# Designing a minibinder against Form3

Target, Form3 from Protostomia (possibly a single domain of the protein): MNSQTGLDYIIENKEFTQKLATALDTTNTVVKKQVIELLSALCVYSSEGYDRALSALQHFKEQKRLSNRFKFIITELEDSDDGAYKTALLAFCNCIIISTEKVEDRVRIRNELVGQKLLDIIEELRIHLPMLHISFKGRLTFVHEMSCMT

Starting binder, 67 residues: DESFLEFLLEYIAEQDKIDDEELQELFRDFLEAFIDILASGDVTEEEEEEIERLFEELKEAYEKAKQ

This is the structural model for those sequences.
């Protein structure tokens, strides 16, 4: 079958997963935000896109010798002063969770994120970043999903 | 302007209603250039401007295809 979009092209060529992981290794917040936004779109687009986005985080974890594939996200949320970037990071977390089809996998991913202090970070950002609500088709909010999983 | 994520999510939601081969190819070419530039290391001001130019071209093509 022929590809319908450029996202299918990115998904079909695994080399882009490595390139996206490489692009995250920078101090340039604009670059990091743009990569995170693309990874979020891949998650929502298809199950294959979801796998590619998680693989990019896995590659980055291995490259930087991190303890957890989500450590990048948590560290950036803790260290950044850029509200738009923090919003993009939280949107990415939400895209990962809503794109995880199996309940047991969703619980596992939530537990990995919670073990990295994500809930404390979300509550702080919610108070200080009123634009935290991310609207996809269906008006899903990250705060609501995390609260339901408590 | 609209954020990159907002554009991508709208494109995903609307793509089944749009049958435009030129738009699909432009989107692919944009993503390839975008990823290659971002993965190159130190992104220069010229490279940032090129990404912005390509993104604006993509947005214009998308809006025309929706009409």
């Amino acid at each position: 079958m022929n590809s319908q979009t450029g996202l299918d092209y990115i998904i079909e060529n695994k080399e882009f997963t490595q390139k996206l992981a490489t692009a995250l290794d920078t101090t340039n917040t604009v670059v990091k935000k743009q990569v995170i936004e693309l990874l979020s779109a891949l998650c929502v687009y298809s199950s294959e896109g979801y796998d590619r986005a998680l693989s990019a985080l896995q590659h980055f974890k291995e490259q930087k010798r991190l303890s957890n594939r989500f450590k990048f996200i948590i560290t950036e949320l803790e260290d950044s002063d850029d509200g738009a970037y923090k919003t993009a990071l939280l949107a990415f977390c939400n895209c990962i969770i809503i794109s995880t089809e199996k309940v047991e996998d969703r619980v596992r991913i939530r537990n990995e994120l919670v073990g990295q202090k994500l809930l404390d970070i979300i509550e702080e950002l919610r108070i200080h970043l009123p634009m935290l609500h991310i609207s996809f088709k269906g008006r899903l909010t990250f705060v609501h999903e995390m609260s339901c999983m408590t | 302007d609209e954020s990159f994520l907002e554009f991508l999510l709208e494109y995903i939601a609307e793509q089944d209603k749009i049958d435009d081969e030129e738009l699909q190819e432009l989107f692919r070419d944009f993503l390839e250039a975008f990823i290659d530039i971002l993965a190159s290391g130190d992104v220069t001001e010229e490279e940032e401007e090129e990404i912005e130019r390509l993104f604006e071209e993509l947005k214009e093509a998308y809006e025309k295809a929706k009409q």

The site is mostly helical. Binder helix 1 lies against target Leu7 and the stretch from Glu37 to Tyr45. Helix 2 runs from target Gln4 past Ile10, Phe16 and Lys19 to Val31.

All structures and outcomes here come from computational prediction, not from experiment. Each mutant is compared with the parent sequence, meaning the best design so far.

## 1. Leu5Trp

Binder Leu5, in helix 1, rests on target Glu37 and Ser40. With Leu5Trp, would predicted binding get stronger?

Result: No, it would weaken sharply. Tryptophan keeps both neighbours and adds target Ala41 and Cys95. These contacts do not explain the loss, but the double ring may be too bulky to sit comfortably.

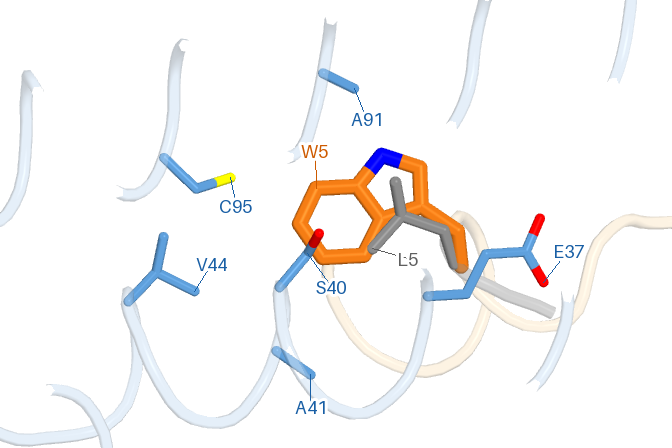
Leu5Trp near target Glu37, Ser40, Ala41 and Cys95, with the old side chain gray, the new one orange and target residues blue. Only one of the repeated predictions is pictured each time, with dashes for its possible hydrogen bonds; the text follows the consensus of the predictions, so the two can differ.

## 2. Leu31Ala/Glu32Lys

In binder helix 2, Leu31 touches target Gly6, Leu7 and Ile10, while Glu32 lies on target Tyr9 and Phe16. In what direction, if any, would Leu31Ala/Glu32Lys move predicted binding?

Result: It stays about level. Ala31 retains only target Ile10, and Lys32 only target Tyr9. The lost packing seems dispensable, although one mutation could be offsetting the other.

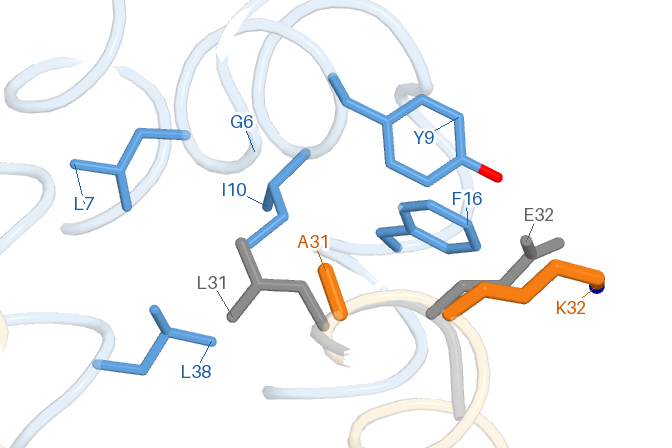
Leu31Ala/Glu32Lys beside target Gly6, Leu7, Tyr9, Ile10 and Phe16.

## 3. Gln24Asp/Glu48Gln

Binder Gln24, in helix 2, leans on target Gln4 and hydrogen-bonds to its backbone. Binder Glu48, in helix 3, grazes target Asn28. Is Gln24Asp/Glu48Gln predicted to be the better binder?

Result: Yes, and it becomes the parent sequence. Asp24 only brushes target Ser3 and Gln4, and binder Leu9 leaves target Phe136, but Gln48 hydrogen-bonds to target Gln34. That amide pairing may help, though neither mutation is tested alone.

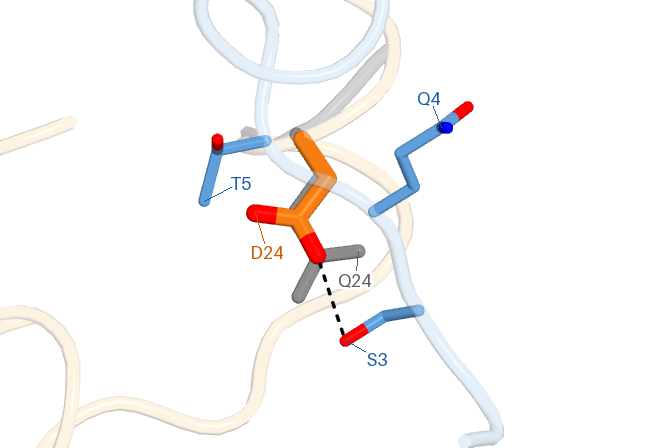
Gln24Asp beside target Ser3, Gln4 and Thr5.

## 4. Leu38Arg

Binder Leu38, in helix 2, sits on target Val31 and Val35. Is predicted binding increased, decreased or unchanged by Leu38Arg?

Result: Greatly decreased. Arginine keeps target Val31 and hydrogen-bonds to target Gln34, but loses Val35. The binder shifts, giving up contacts with target Ser40 and Phe16 as well. A long, charged side chain probably suits this nonpolar patch poorly.

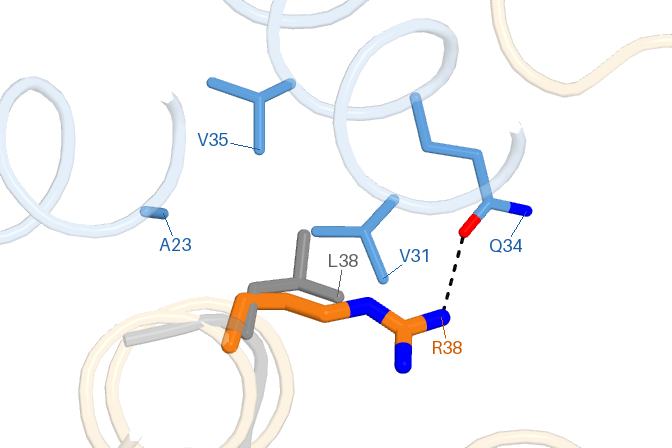
Leu38Arg near target Val31, Gln34 and Val35.

## 5. Asp24Phe/Leu31Arg

In binder helix 2, Asp24 skims target Ser3 and Gln4, and Leu31 nestles against target Gly6, Leu7, Ile10 and Leu38. Does Asp24Phe/Leu31Arg gain or lose predicted affinity?

Result: It loses a great deal. The binder cannot be placed reliably, so its new contacts are unknown. Burying arginine among nonpolar groups is a plausible cause, but Phe24 may share the blame.

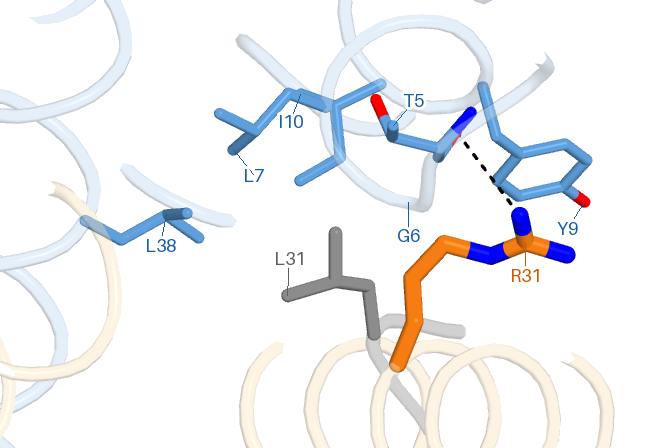
Leu31Arg near target Gly6, Leu7, Ile10 and Leu38.

## 6. Val43Tyr

Binder Val43, in the loop after helix 2, touches target Val31. Would Val43Tyr strengthen modelled binding?

Result: No, it would be far weaker. Tyrosine contacts target Val30 and Val31 and hydrogen-bonds to target Gln34. Meanwhile, binder Gln48 loses its own bond to Gln34, and binder Glu32 stops packing against target Tyr9. The large ring may displace a more useful arrangement.

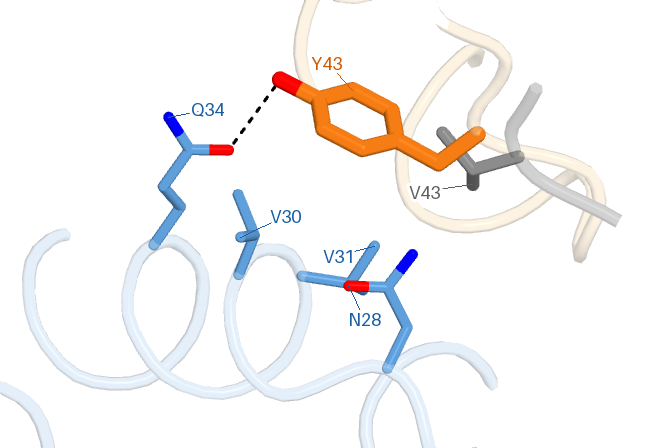
Val43Tyr beside target Val30, Val31 and Gln34.

## 7. Leu5Phe

In the parent sequence, binder Leu5 touches target Glu37, Ser40 and Ala41. Which way, if at all, would Leu5Phe move predicted binding?

Result: It stays roughly where it is. Phenylalanine adds target Cys95, reaching the same residues that tryptophan does. This suggests room for a single ring, with no reward for the extra reach.

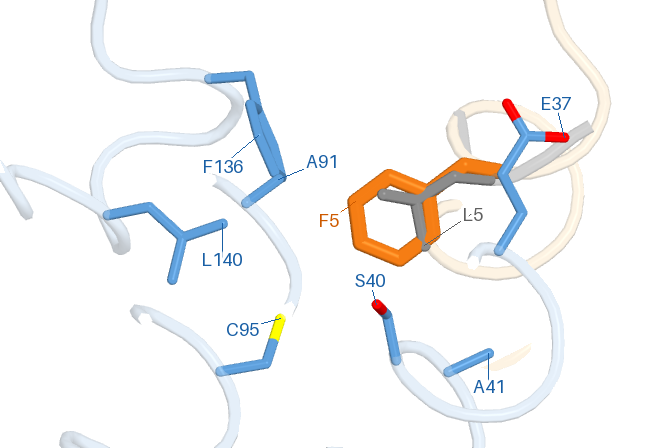
Leu5Phe near target Glu37, Ser40, Ala41 and Cys95.

## 8. Phe27Thr

Binder Phe27, in helix 2, covers target Gly6 and Leu7. Is the Phe27Thr mutant predicted to bind better?

Result: No, it is predicted to be comparable. Threonine scarcely reaches target Gly6, and binder Glu32 trades packing on target Tyr9 for a hydrogen bond to it. The aromatic ring appears unnecessary here.

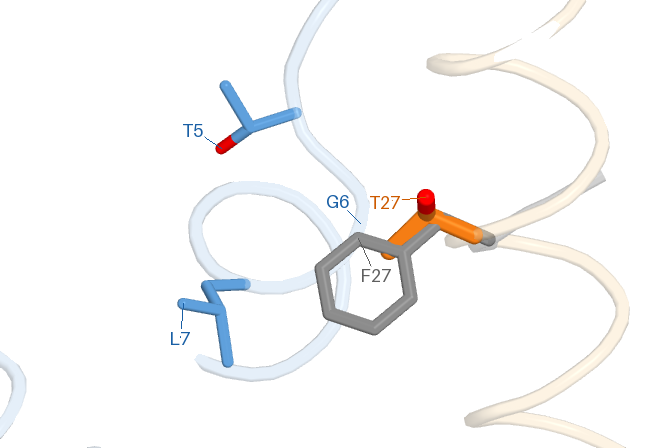
Phe27Thr beside target Thr5, Gly6 and Leu7.

## 9. Asp24Asn

Binder Asp24 lightly touches Ser3 and Gln4 in the target's N-terminal loop. Does Asp24Asn increase predicted binding, decrease it or leave it unchanged?

Result: Essentially unchanged. Asparagine makes only glancing contact with target Asn2 through Thr5. It has much the same shape as aspartate, so the negative charge seems to matter little.

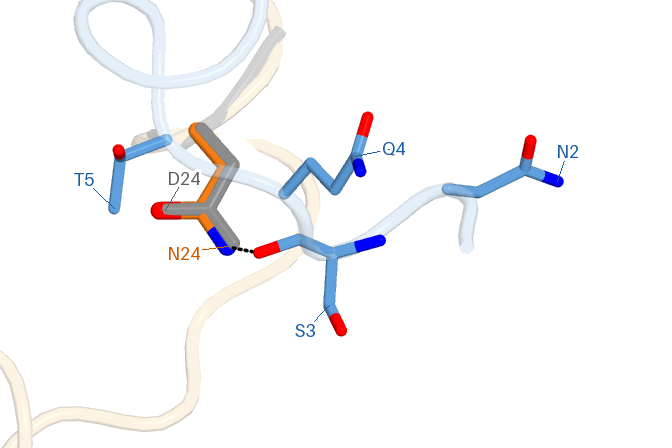
Asp24Asn beside target Asn2, Ser3, Gln4 and Thr5.

## 10. Asp24Glu/Ile35Leu

Binder Asp24 brushes target Ser3 and Gln4. Further along helix 2, Ile35 fits among target Ile10, Phe16, Lys19, Leu20 and Leu38. Is Asp24Glu/Ile35Leu expected to gain or lose affinity?

Result: It is expected to lose heavily. Glu24 settles on target Thr5, while Leu35 loses target Lys19 and Leu38. The bond from binder Gln48 to target Gln34 also disappears. Leucine branches differently from isoleucine and may fill the hollow less well, but Glu24 cannot be ruled out.

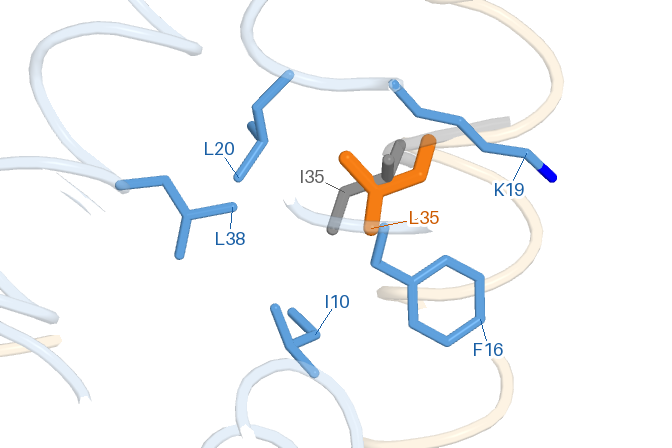
Ile35Leu among target Ile10, Phe16, Lys19, Leu20 and Leu38.

## 11. Ile12Tyr/Phe34Val

Binder Ile12, in helix 1, meets target Leu7, Ala41 and Tyr45. Binder Phe34, in helix 2, lies on target Gln34 and Leu38. With Ile12Tyr/Phe34Val, would predicted binding get stronger?

Result: No, it would weaken greatly. Tyr12 touches target Tyr45 and hydrogen-bonds to its backbone, but leaves Leu7 and Ala41. Val34 makes no lasting contact with the target. Both mutations sacrifice nonpolar packing, so either could be responsible.

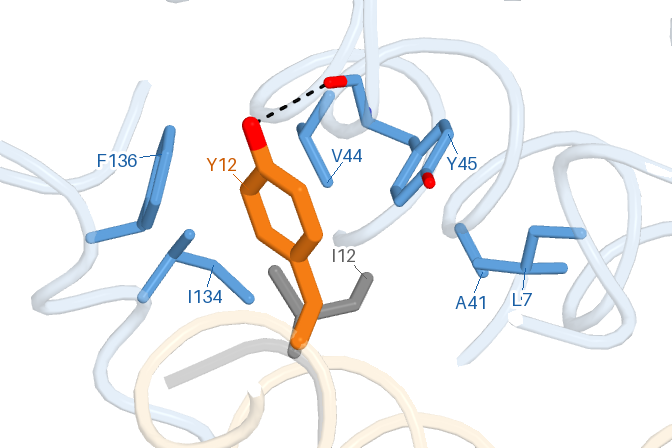
Ile12Tyr near target Leu7, Ala41 and Tyr45.

## 12. Phe27Ser

The parent sequence still has Phe27 over target Gly6 and Leu7. In what direction, if any, would Phe27Ser move computed binding?

Result: Upward, and this mutant becomes the parent sequence. Serine hydrogen-bonds to the backbone of target Gly6. Binder Arg28 now bonds to the backbone of target Gln4, binder Asp24 rests on target Thr5, and binder Leu9 regains target Phe136.

Glycine leaves its backbone accessible, and a small hydroxyl side chain probably lets the helix settle against it. Threonine also has a hydroxyl, but its extra methyl may prevent the same fit.

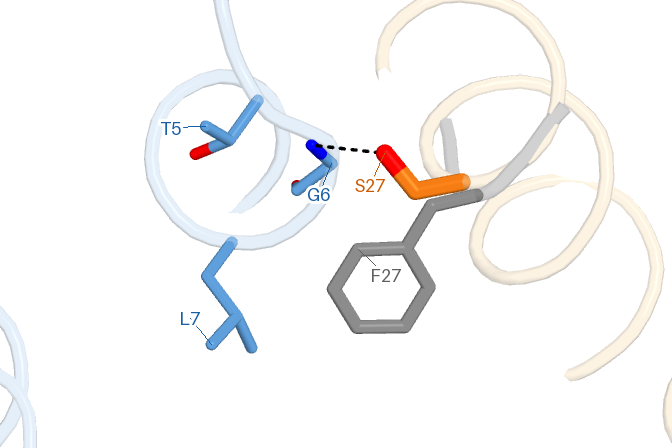
Phe27Ser beside target Thr5, Gly6 and Leu7.

## 13. Glu32Pro

Binder Glu32, in the middle of helix 2, lies against target Tyr9 and Phe16 and hydrogen-bonds to Tyr9. Is Glu32Pro predicted to be the better binder?

Result: No, it is predicted to be worse. Proline touches target Tyr9, Ile10 and Phe16, but the hydrogen bond is gone, and binder Leu31 slips off target Leu38. Since lysine is tolerated here in mutant 2, proline's tendency to distort helices is a likelier cause than the loss of glutamate.

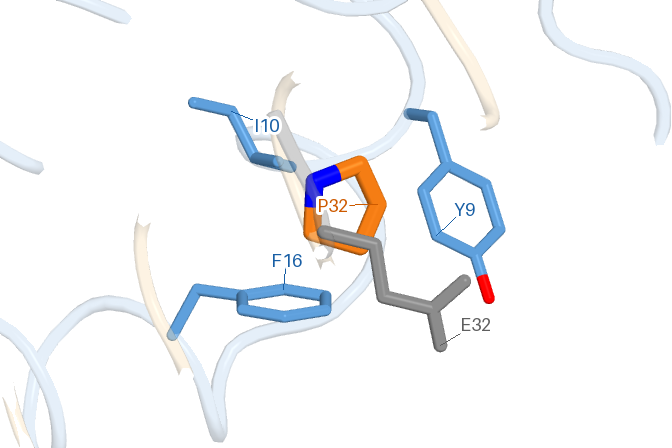
Glu32Pro beside target Tyr9, Ile10 and Phe16.

## 14. Asp36Glu

Binder Asp36, in helix 2, forms a salt bridge with target Lys19. Is predicted binding increased, decreased or unchanged by Asp36Glu?

Result: About unchanged. Glutamate keeps the salt bridge and also lies against the lysine. The flexible lysine can presumably meet an acid of either length.

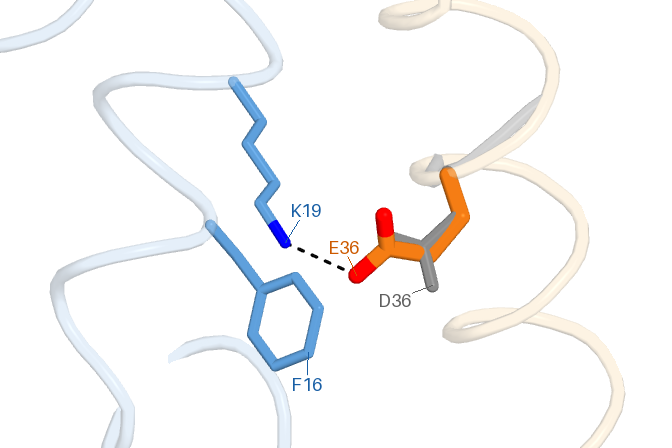
Asp36Glu near target Phe16 and Lys19.

## 15. Leu8Phe/Tyr11Val

In binder helix 1, Leu8 sits against target Leu38 and Ala41, and Tyr11 touches target Leu7. Does Leu8Phe/Tyr11Val gain or lose modelled affinity?

Result: It loses a large amount, and the binder changes position. Phe8 only grazes target Gly6 and Leu7, Val11 has no stable partner, and binder Phe4 and Leu5 leave target Glu37. New contacts with target Gln34 and Thr5 do not compensate. Phenylalanine may overfill the leucine's space, though removing Tyr11 could also contribute.

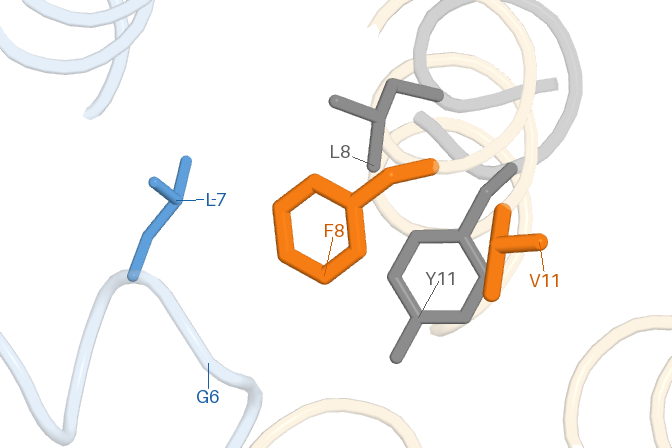
Leu8Phe/Tyr11Val near target Gly6 and Leu7, with the old binder overlaid on the new pose.

## 16. Glu21Asp

Binder Glu21, in helix 2, just reaches target Ser3. Would Glu21Asp strengthen predicted binding?

Result: No, it would stay about the same. Aspartate touches target Ser3 just as lightly. At the rim of the interface, shortening the acid probably changes little.

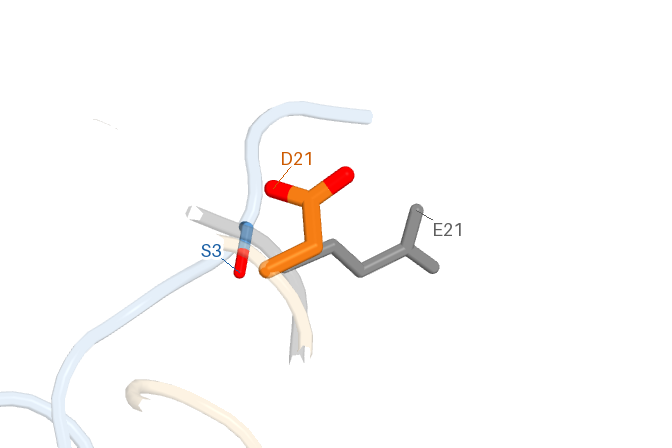
Glu21Asp beside target Ser3.

## The final design

The best design is mutant 12, which carries Gln24Asp/Phe27Ser/Glu48Gln. It is predicted to bind better than the starting binder, and its interface is modelled with confidence.

Final sequence: DESFLEFLLEYIAEQDKIDDEELDELSRDFLEAFIDILASGDVTEEEQEEIERLFEELKEAYEKAKQ

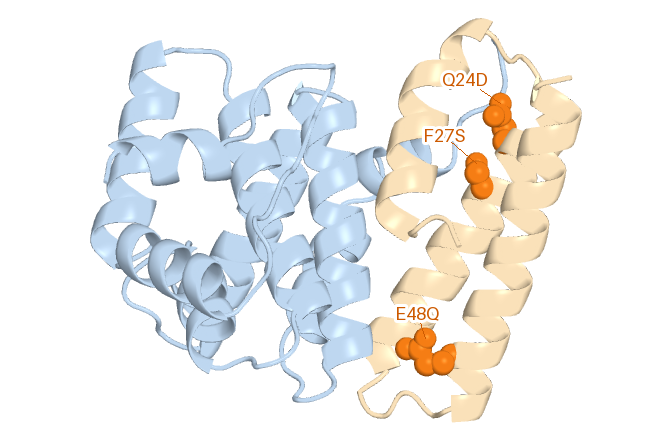
The whole final complex, with the target pale blue, the binder pale orange and the side chains that differ from the start as orange spheres.

## What this target wants

The predictions favor a closely fitted nonpolar core. Binder Leu8, Ile12, Phe34 and Ile35 cover target Leu7, Ile10, Phe16, Leu20, Leu38 and Ala41. Keeping them is the cautious choice, although the evidence for each comes from a double mutant. Binder Leu38 and Val43 suit target Val31, and binder position 5 accepts leucine or phenylalanine.

Around that core, the predictions favor well-placed polar groups. The clearest is serine at binder position 27, bonding to the backbone of target Gly6. Aspartate or asparagine serves at 24, and either acid at 36 pairs with target Lys19. Binder Gln48 reaches target Gln34, though its benefit is not separated from that of Asp24.

In the binder, the predictions argue against tryptophan at 5, tyrosine at 43, proline at 32 and arginine at 38, and less certainly against arginine at 31. Extra contacts alone are a poor guide, since a larger side chain can touch more of this target and still lower predicted binding.